How does a small helical protein hold on to a surface where exposed hydrophobic side chains lie beside acidic groups and bare backbone? It has to cover the greasy parts while leaving the polar atoms with either water or a suitable partner. That is the problem posed by this site on HypC/HupF, a hydrogenase assembly chaperone from Gammaproteobacteria.

The target sequence is: MCLGIPARIVSIVDADAGLALAETAGVRRQINIALLAADGRAPSALVGKWVLLHVGFAMALIDQQEADRTLALLSQIEQREWDES

The starting design, a minibinder of 92 residues, is: SPPGSISARFTRVVIRSLQQHLADLRRALAEGTMSFAVLRSLIFANLAITRKLLRLVKKLPDSAQVREFIRQIKELLRQFKELLREVDAADQ

Backbone model:
């Protein structure tokens, strides 16, 4: 199972194509929110929300606590790989 | 479109993205540029996306367009599963 990357939705780039701008750890990138928007949510309602990304797709909404935990875990994995290199 | 359902435009965008992902992963396996563990993780992620897309499209009213979308999405599922088997075979 692949660990999702937490990101916060900053803005909607193209509502008709399901494209949004999201931020993880200060880095912004374009992502696809079509799968979440299809669940009856207007794309604009996702702005400010945290999501889990899989291969550039927003797969689930998460809260701040879950985002913080996941980011902390990812940071520990990165630190471990650095220490073992 | 019905509440809680995916639009045809969104469906086409996601299908196109999945097709590109499949091609990229096949190339990565063929060229040996990615570890088997990473390949498996990415295939699993794409399977999850494809399964979610299928569920959303199945909520749409029956039509020739929806049937064609379902056919395309099921073919993508088959191809990602086949790619997983190819990764497993290469890892033997």
């Amino acid at each position: 199972m692949c660990l999702g990357i937490p990101a916060r939705i900053v803005s909607i780039v193209d509502a008709d194509a399901g494209l949004a701008l999201a931020e993880t750890a200060g880095v912004r990138r374009q992502i696809n929110i079509a799968l979440l928007a299809a669940d009856g949510r207007a794309p604009s309602a996702l702005v400010g929300k945290w999501v889990l990304l899989h291969v550039g797709f927003a797969m689930a909404l998460i809260d701040q606590q879950e985002a913080d935990r996941t980011l902390a875990l990812l940071s520990q994995i990165e630190q471990r790989e650095w220490d073992e290199s | 479109s019905p509440p809680g359902s995916i639009s045809a435009r969104f469906t086409r965008v996601v299908i196109r993205s999945l097709q590109q992902h499949l091609a990229d992963l096949r190339r990565a396996l063929a060229e040996g540029t990615m570890s088997f563990a990473v390949l498996r993780s990415l295939i699993f992620a794409n399977l999850a996306i494809t399964r979610k897309l299928l569920r959303l499209v199945k909520k749409l009213p029956d039509s020739a367009q929806v049937r064609e979308f379902i056919r395309q999405i099921k073919e993508l599922l088959r191809q990602f599963k086949e790619l997983l088997r190819e990764v497993d075979a290469a890892d033997q």

All structures and binding effects described here come from computation, with no experimental measurements behind them.

The starting binder meets the target with two helices and a loop near its N terminus. Its first helix runs from target Asp16 and Ala17 across to Val55 and Phe57, its second covers target Leu35, Phe57 and Met59, and the loop lies against target Ala38. Every mutation is made in the binder, and each design is built from and compared with the reference, meaning the best design so far.

The first design, Ser41Lys/Ile49Met, changes the second helix and is predicted to bind worse than the start. Ser41 only grazes target Cys2, whereas Ile49 rests against target Phe57 and Met59. A flexible methionine may fit that patch less well than a branched side chain, but the variant cannot be placed reliably on the target, so the cause stays open.

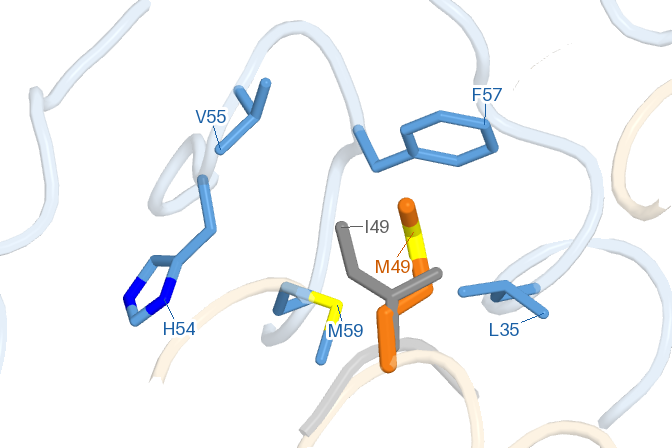
Ile49Met is overlaid on the earlier pose near target Leu35, Phe57 and Met59, with the old side chain in gray, the new one in orange and target residues in blue. Here and below, any dashes link polar atoms that lie close in one sampled model; the discussion ignores those that don't recur across predictions.

With Ser17Gln, in the first helix, predicted affinity increases greatly. Serine touches only target Phe57. Glutamine keeps that contact and also reaches target Asn32, lying against it and forming a hydrogen bond, so the likely advantage is an amide on a side chain long enough to meet another amide. Elsewhere, binder Gly4 gains a backbone hydrogen bond with target Ala38, and binder Arg9 trades its bond to the target Asp16 backbone for a salt bridge with Asp14. This design becomes the reference.

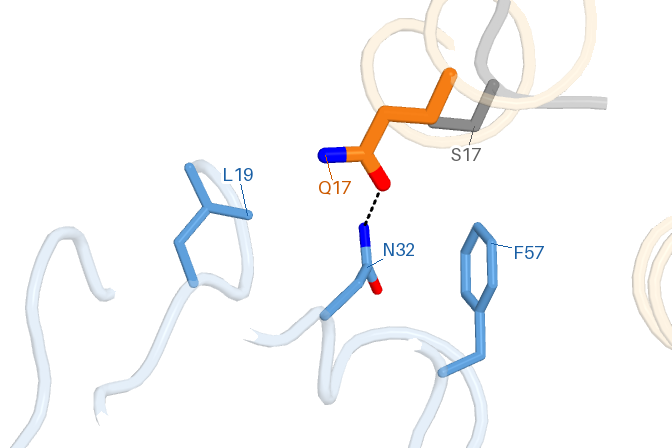
Ser17Gln is shown with target Leu19, Asn32 and Phe57.

Gln17Glu/His21Asp scores far below the new reference. Gln17 bonds to target Asn32, and His21, a helical turn along, covers target Val55 and Phe57. No dependable bound arrangement emerges for the variant. Placing carboxylates beside a hydrophobic patch probably carries a steep cost in lost hydration, though the share of each mutation is unknown.

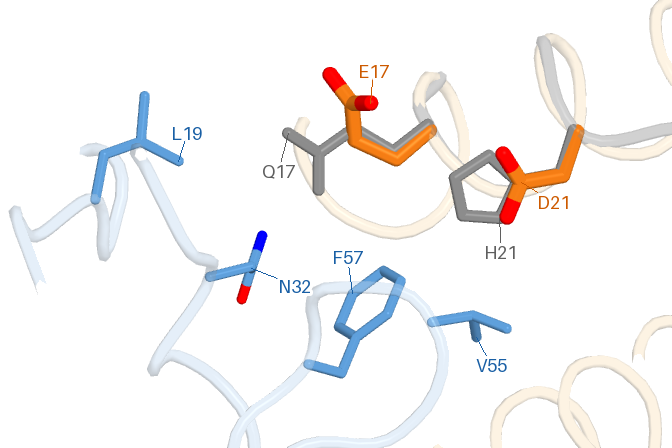
Gln17Glu/His21Asp is overlaid on the earlier pose beside target Leu19, Asn32, Val55 and Phe57.

On its own, Gln17Thr is strongly disfavored by the calculation. Threonine still touches target Phe57 but loses both the hydrogen bond and the packing with target Asn32. Like serine, it is polar but short, which suggests that polarity helps here only if it can reach its partner.

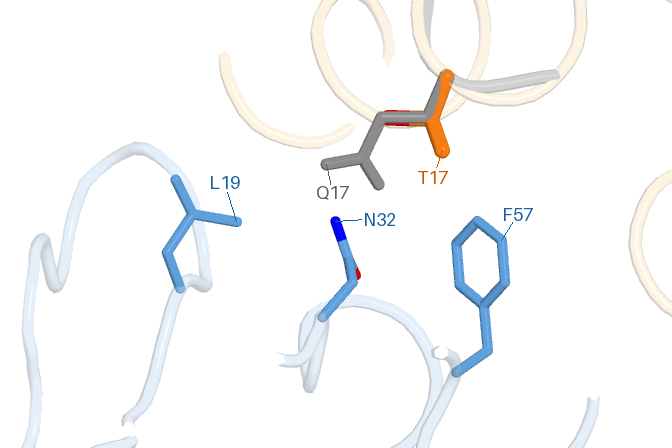
Gln17Thr appears with target Leu19, Asn32 and Phe57.

Phe10Leu/Asn46Glu, with one mutation in each helix, is predicted to weaken binding greatly. The Phe10 ring spreads over target Asp16, Ala17, Gly18 and Ala34, where small side chains let it approach the backbone. Leucine reaches only the alanines, and binder Gly4 and Ile6 lose their contacts with target Ala38. Position 46 merely brushes target Val55 before and after, so the contacts point toward the lost ring, although the added charge could also matter.

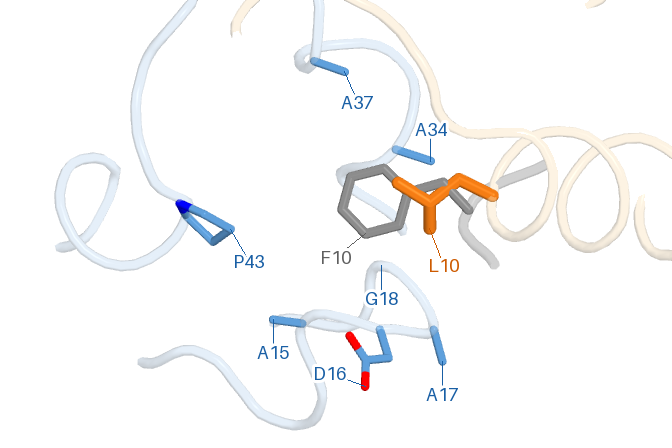
Phe10Leu is shown among target Asp16, Ala17, Gly18 and Ala34.

The single mutation Phe10Val is also predicted to bind much worse. Valine keeps target Ala17 and Ala34 but leaves Asp16 and Gly18, and a salt bridge gained between binder Lys52 and target Asp39 does not make up the difference. Giving up contact with this stretch of the target, with no polar interaction there in return, appears to be costly.

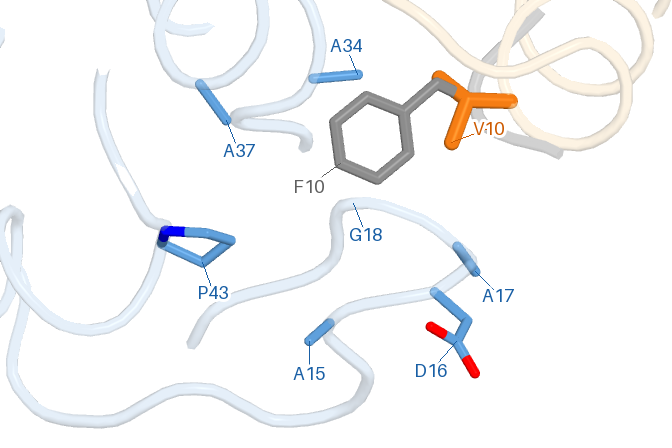
Phe10Val is drawn with target Asp16, Ala17, Gly18 and Ala34.

Ala45Asp/Ile49Val, both in the second helix, scores above the reference. Alanine touches only target Val55, while aspartate also meets Cys2 and His54 and hydrogen bonds to the histidine. Val49 retains the contacts with target Phe57 and Met59, and binder Leu18 now joins in against Phe57. A polar partner plausibly makes the carboxylate welcome here, but the smaller valine may contribute too. Both mutations join Gln17 in the reference.

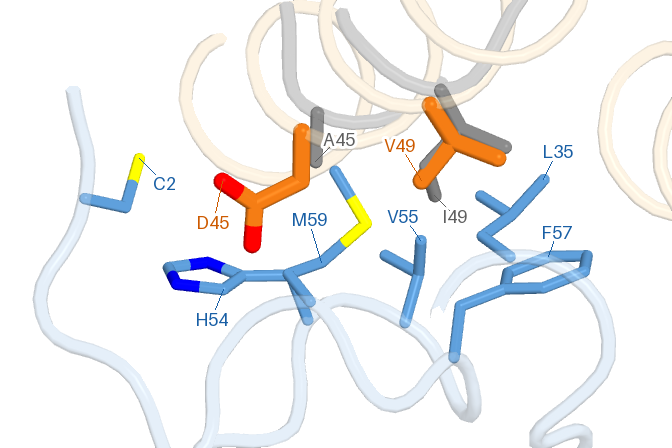
Ala45Asp/Ile49Val is shown with target Cys2, His54, Val55, Phe57 and Met59.

Predicted affinity decreases sharply with Arg9His/Asn46Trp. In the first helix, Arg9 forms a salt bridge with target Asp14; the shorter, mostly neutral histidine bonds to the target Asp16 backbone instead. Trp46 reaches target Val55 and Phe57, but binder Leu18 loses Phe57 and binder His21 loses Val55. The bulky indole may be displacing contacts that the first helix already supplies.

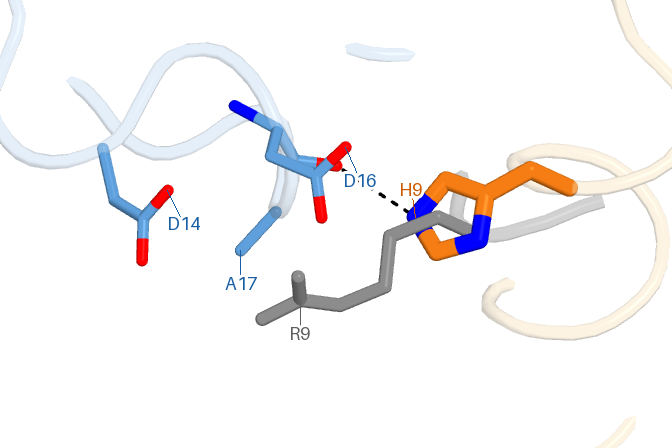
Arg9His is shown beside target Asp14, Asp16 and Ala17.

The calculation disfavors Ile6Val/Phe44Leu. Ile6, in the loop, leans on target Ala38, and Phe44, in the second helix, just skims target Met1. Neither smaller replacement keeps a lasting contact, so even conservative trimming at the edges of the interface seems to have a price.

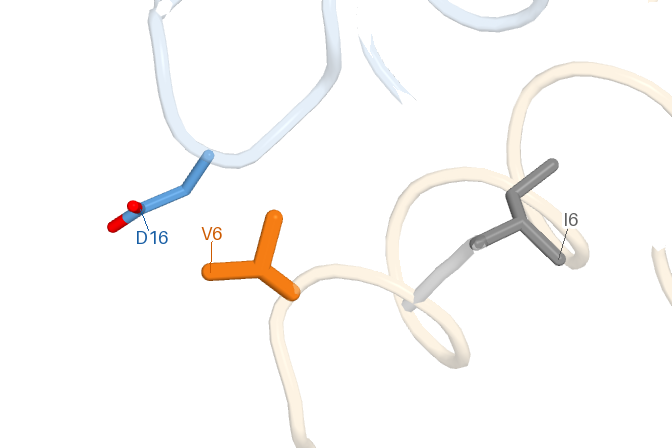
Ile6Val is shown near target Asp16, with the earlier binder overlaid on the new pose.

Asn46Met/Val49Ile is predicted to bind worse than the reference. Methionine makes fuller contact with target Val55 than asparagine does, and the restored isoleucine touches target Phe57 and Met59 just as valine does. However, binder His21 loses target Phe57, and binder Lys52 loses target Met59. Added bulk on the second helix may disturb the neighboring packing.

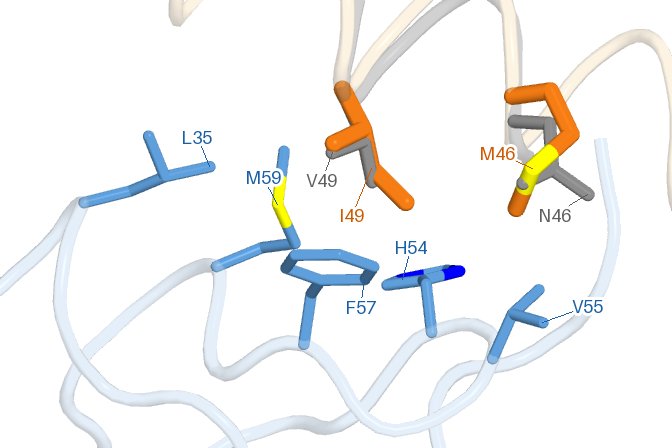
Asn46Met/Val49Ile appears with target Leu35, His54, Val55, Phe57 and Met59.

Phe10Thr/Lys52Arg leaves predicted affinity about the same. Threonine covers less surface than the ring, but unlike the similarly shaped valine it hydrogen bonds to the target Asp16 backbone. In the second helix, Arg52 keeps the salt bridge with target Asp39 and adds bonds to the backbone of target Leu35 and Met59. Polar gains at either position may offset the lost packing. The reference keeps Phe10 and Lys52.

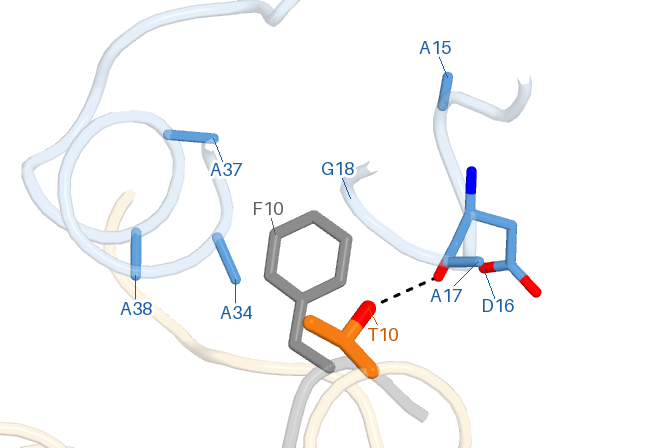
Phe10Thr is drawn among target Asp16, Ala17, Gly18, Ala34 and Ala37.

His21Asp/Asp45Gly scores far below the reference. Asp21 does not hold the histidine's place against target Val55 and Phe57, and Gly45, lacking a side chain, gives up target Cys2 and His54 and hardly reaches Val55. The binder shifts on the target, and its distant Ile6, Arg9 and Phe10 lose contacts too. Loosening both helices at one end of the site may unsettle the other end.

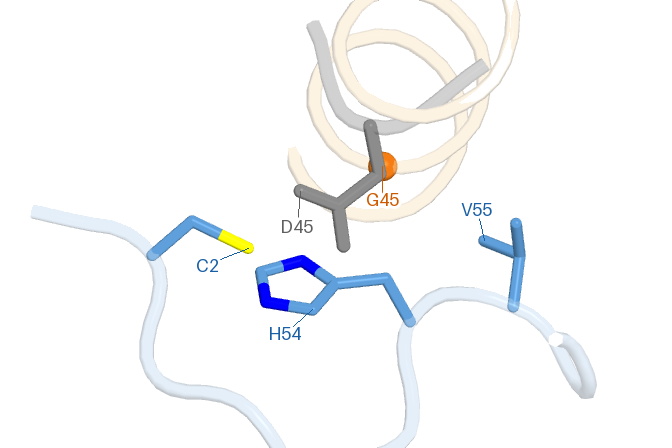
Asp45Gly is shown with target Cys2, His54 and Val55.

Phe44Thr/Asp45Pro is likewise predicted to weaken binding greatly. Proline still sits against target Cys2, His54 and Val55, but the hydrogen bond to His54 is gone, and Thr44 loses the faint contact with target Met1. Proline also lacks the backbone NH that a helix relies on, so strain within the binder could add to the cost.

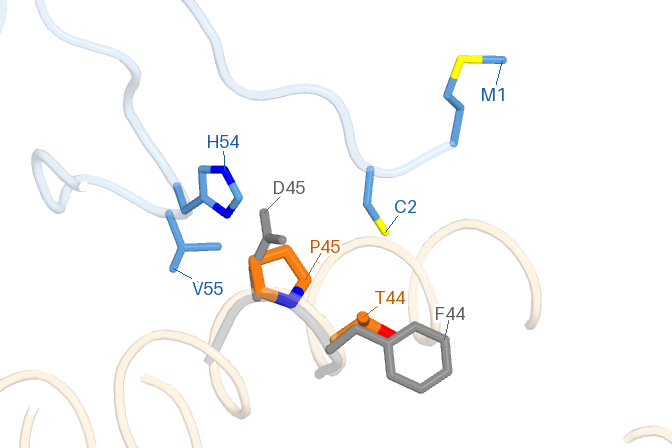
Phe44Thr/Asp45Pro is shown beside target Met1, Cys2, His54 and Val55.

For Asp45Ser/Leu56Ala, predicted affinity decreases. Serine retains only target Val55, and its hydroxyl does not replace the bond to His54. Farther along the second helix, Leu56 covers target Leu35 and Ala38, which alanine does not steadily reach. Each mutation removes contacts, and either could account for the decline.

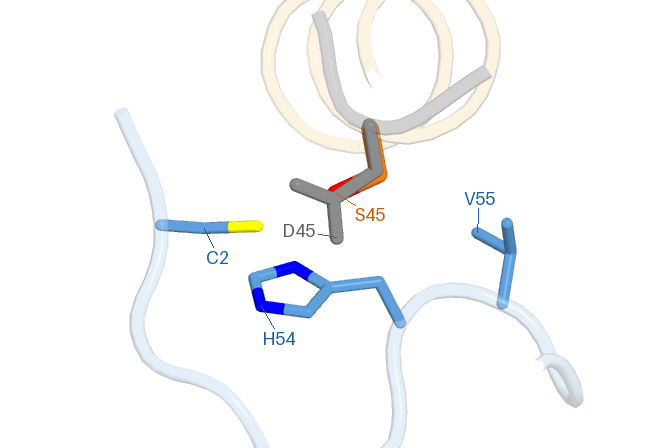
Asp45Ser appears with target Cys2, His54 and Val55.

Gly4Val/Phe10Val is disfavored by the calculation. In the loop, Val4 exchanges glycine's backbone hydrogen bond with target Ala38 for packing against Ala38 and Gly40. Val10 keeps only target Ala17 out of the broad patch under the ring. The direction agrees with Phe10Val alone, although the different reference prevents a clean reading of Gly4Val.

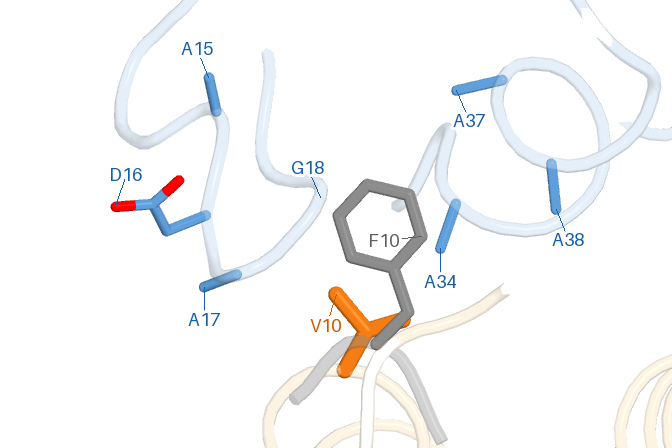
Phe10Val is shown among target Asp16, Ala17, Gly18, Ala34 and Ala37.

Ser5Ala, also in the loop, scores about level with the reference. Both residues form the same backbone-to-backbone hydrogen bond with target Ala38. That bond needs no hydroxyl, which probably explains why removing it matters so little. The mutation is not carried forward.

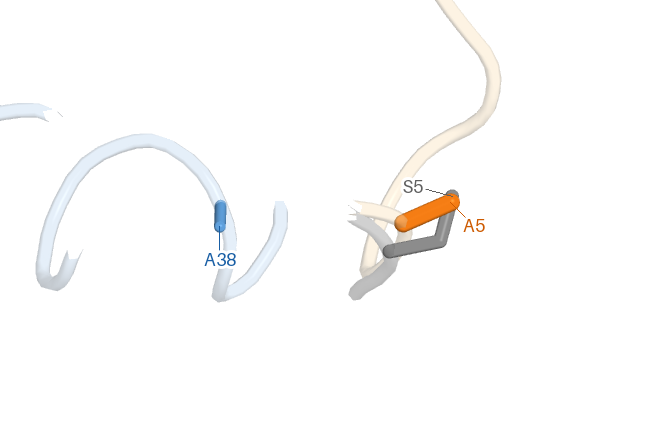
Ser5Ala is drawn next to target Ala38.

Gln17Met/Leu56Ala is predicted to bind much worse. Methionine is long enough to touch target Asn32 as well as Phe57, but it does not form glutamine's hydrogen bond. Ala56 again leaves target Leu35 and Ala38. The effects cannot be separated, but together with serine and threonine, this result suggests that position 17 needs hydrogen bonding as well as length.

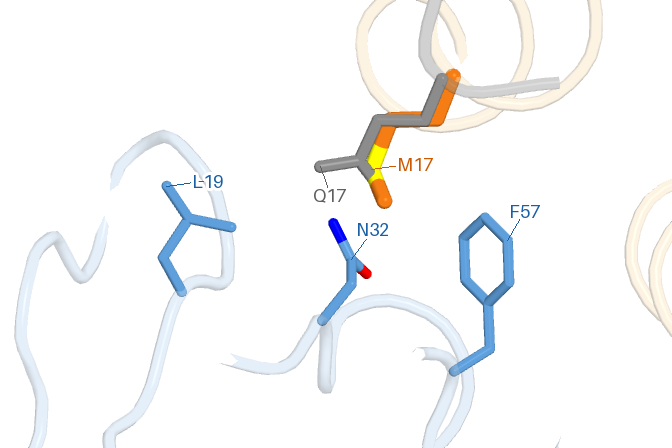
Gln17Met is shown with target Leu19, Asn32 and Phe57.

Ser5Leu/Val14Met is predicted to strengthen binding. In the first helix, Val14 touches only target Phe57, whereas the longer, flexible methionine extends to Ala34 and Leu35 as well. Leu5 loses the backbone bond and only brushes target Ala38. Binder Ala48 gains target Met1, while binder Gln17, Lys52 and Leu53 shed some packing. Better filling of the hydrophobic space by Met14 is a plausible explanation, though it is not tested alone. Both mutations enter the reference.

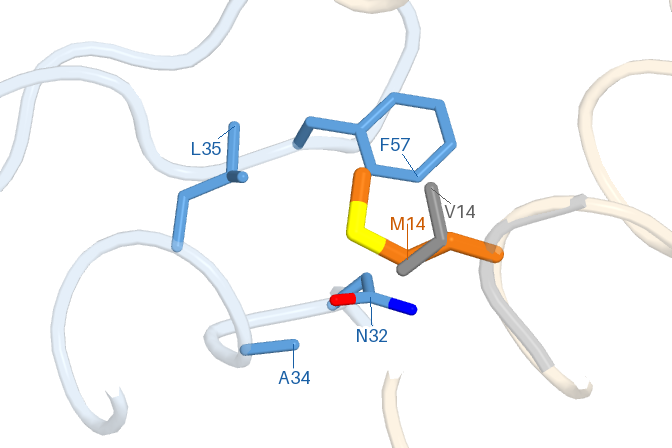
Val14Met is shown among target Asn32, Ala34, Leu35 and Phe57.

With Phe10Trp/Phe44Ile, predicted affinity is essentially unchanged. Tryptophan covers much of the same patch as phenylalanine, extends to target Ala38 and Pro43, and hydrogen bonds to the backbone of target Ala15 and Asp16. Ile44 grazes target Met1, where Phe44 has no lasting contact in this reference. The contacts do not explain why these additions bring no gain, and the reference stays as it is.

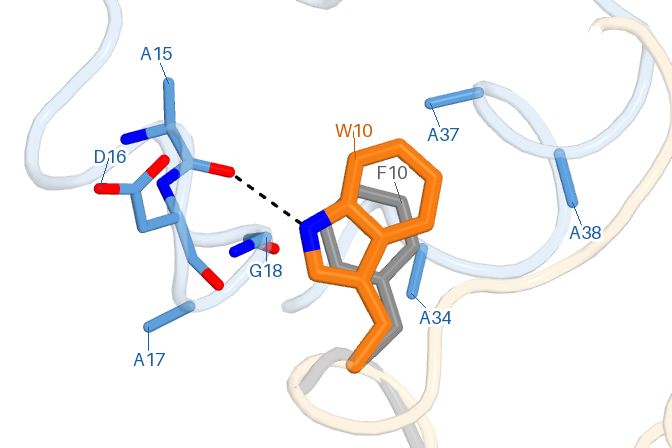
Phe10Trp appears with target Ala15, Asp16, Ala17, Gly18, Ala34, Ala37 and Ala38.

The best design overall is therefore Ser5Leu/Val14Met/Ser17Gln/Ala45Asp/Ile49Val. It is predicted to bind far better than the start, and its interface is modelled with confidence.

Its sequence is: SPPGLISARFTRVMIRQLQQHLADLRRALAEGTMSFAVLRSLIFDNLAVTRKLLRLVKKLPDSAQVREFIRQIKELLRQFKELLREVDAADQ

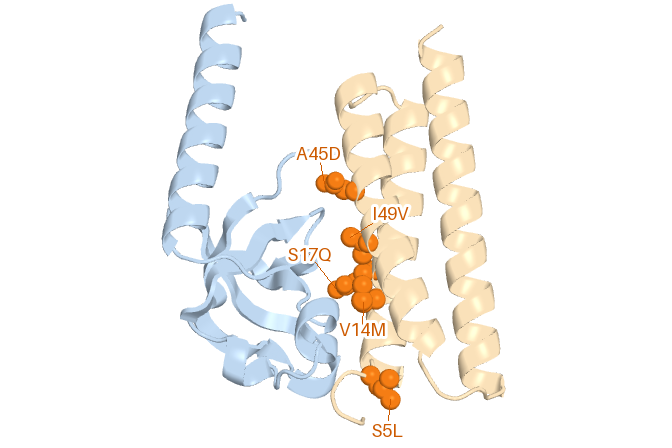
The whole final complex is shown with the target in pale blue, the binder in pale orange and the side chains that differ from the start as orange spheres.

The predictions favor a binder that covers target Leu35, Val55, Phe57 and Met59 with well-fitted side chains: methionine at binder position 14, leucine at 18 and 56, histidine at 21 and valine at 49. Around that center, they favor polar groups that reach a specific partner. The clearest case is glutamine at 17, bonding to target Asn32. Aspartate at 45, bonding to target His54, and arginine at 9, beside the acidic stretch at target Asp14 and Asp16, have support only from paired mutations.

At binder position 10, the calculation favors an aromatic ring over leucine or valine for the patch around target Ala17 and Gly18, although a threonine that bonds to the backbone is tolerated alongside Arg52. In the binder's loop, it favors keeping Gly4 and Ile6 against target Ala38. The changes to avoid, by the same predictions, are short side chains at 17 and aliphatic ones at 10 and, on the less direct evidence of paired mutations, glutamate or methionine at 17, aspartate at 21, extra bulk at 46, glycine, proline or serine at 45, and alanine at 56.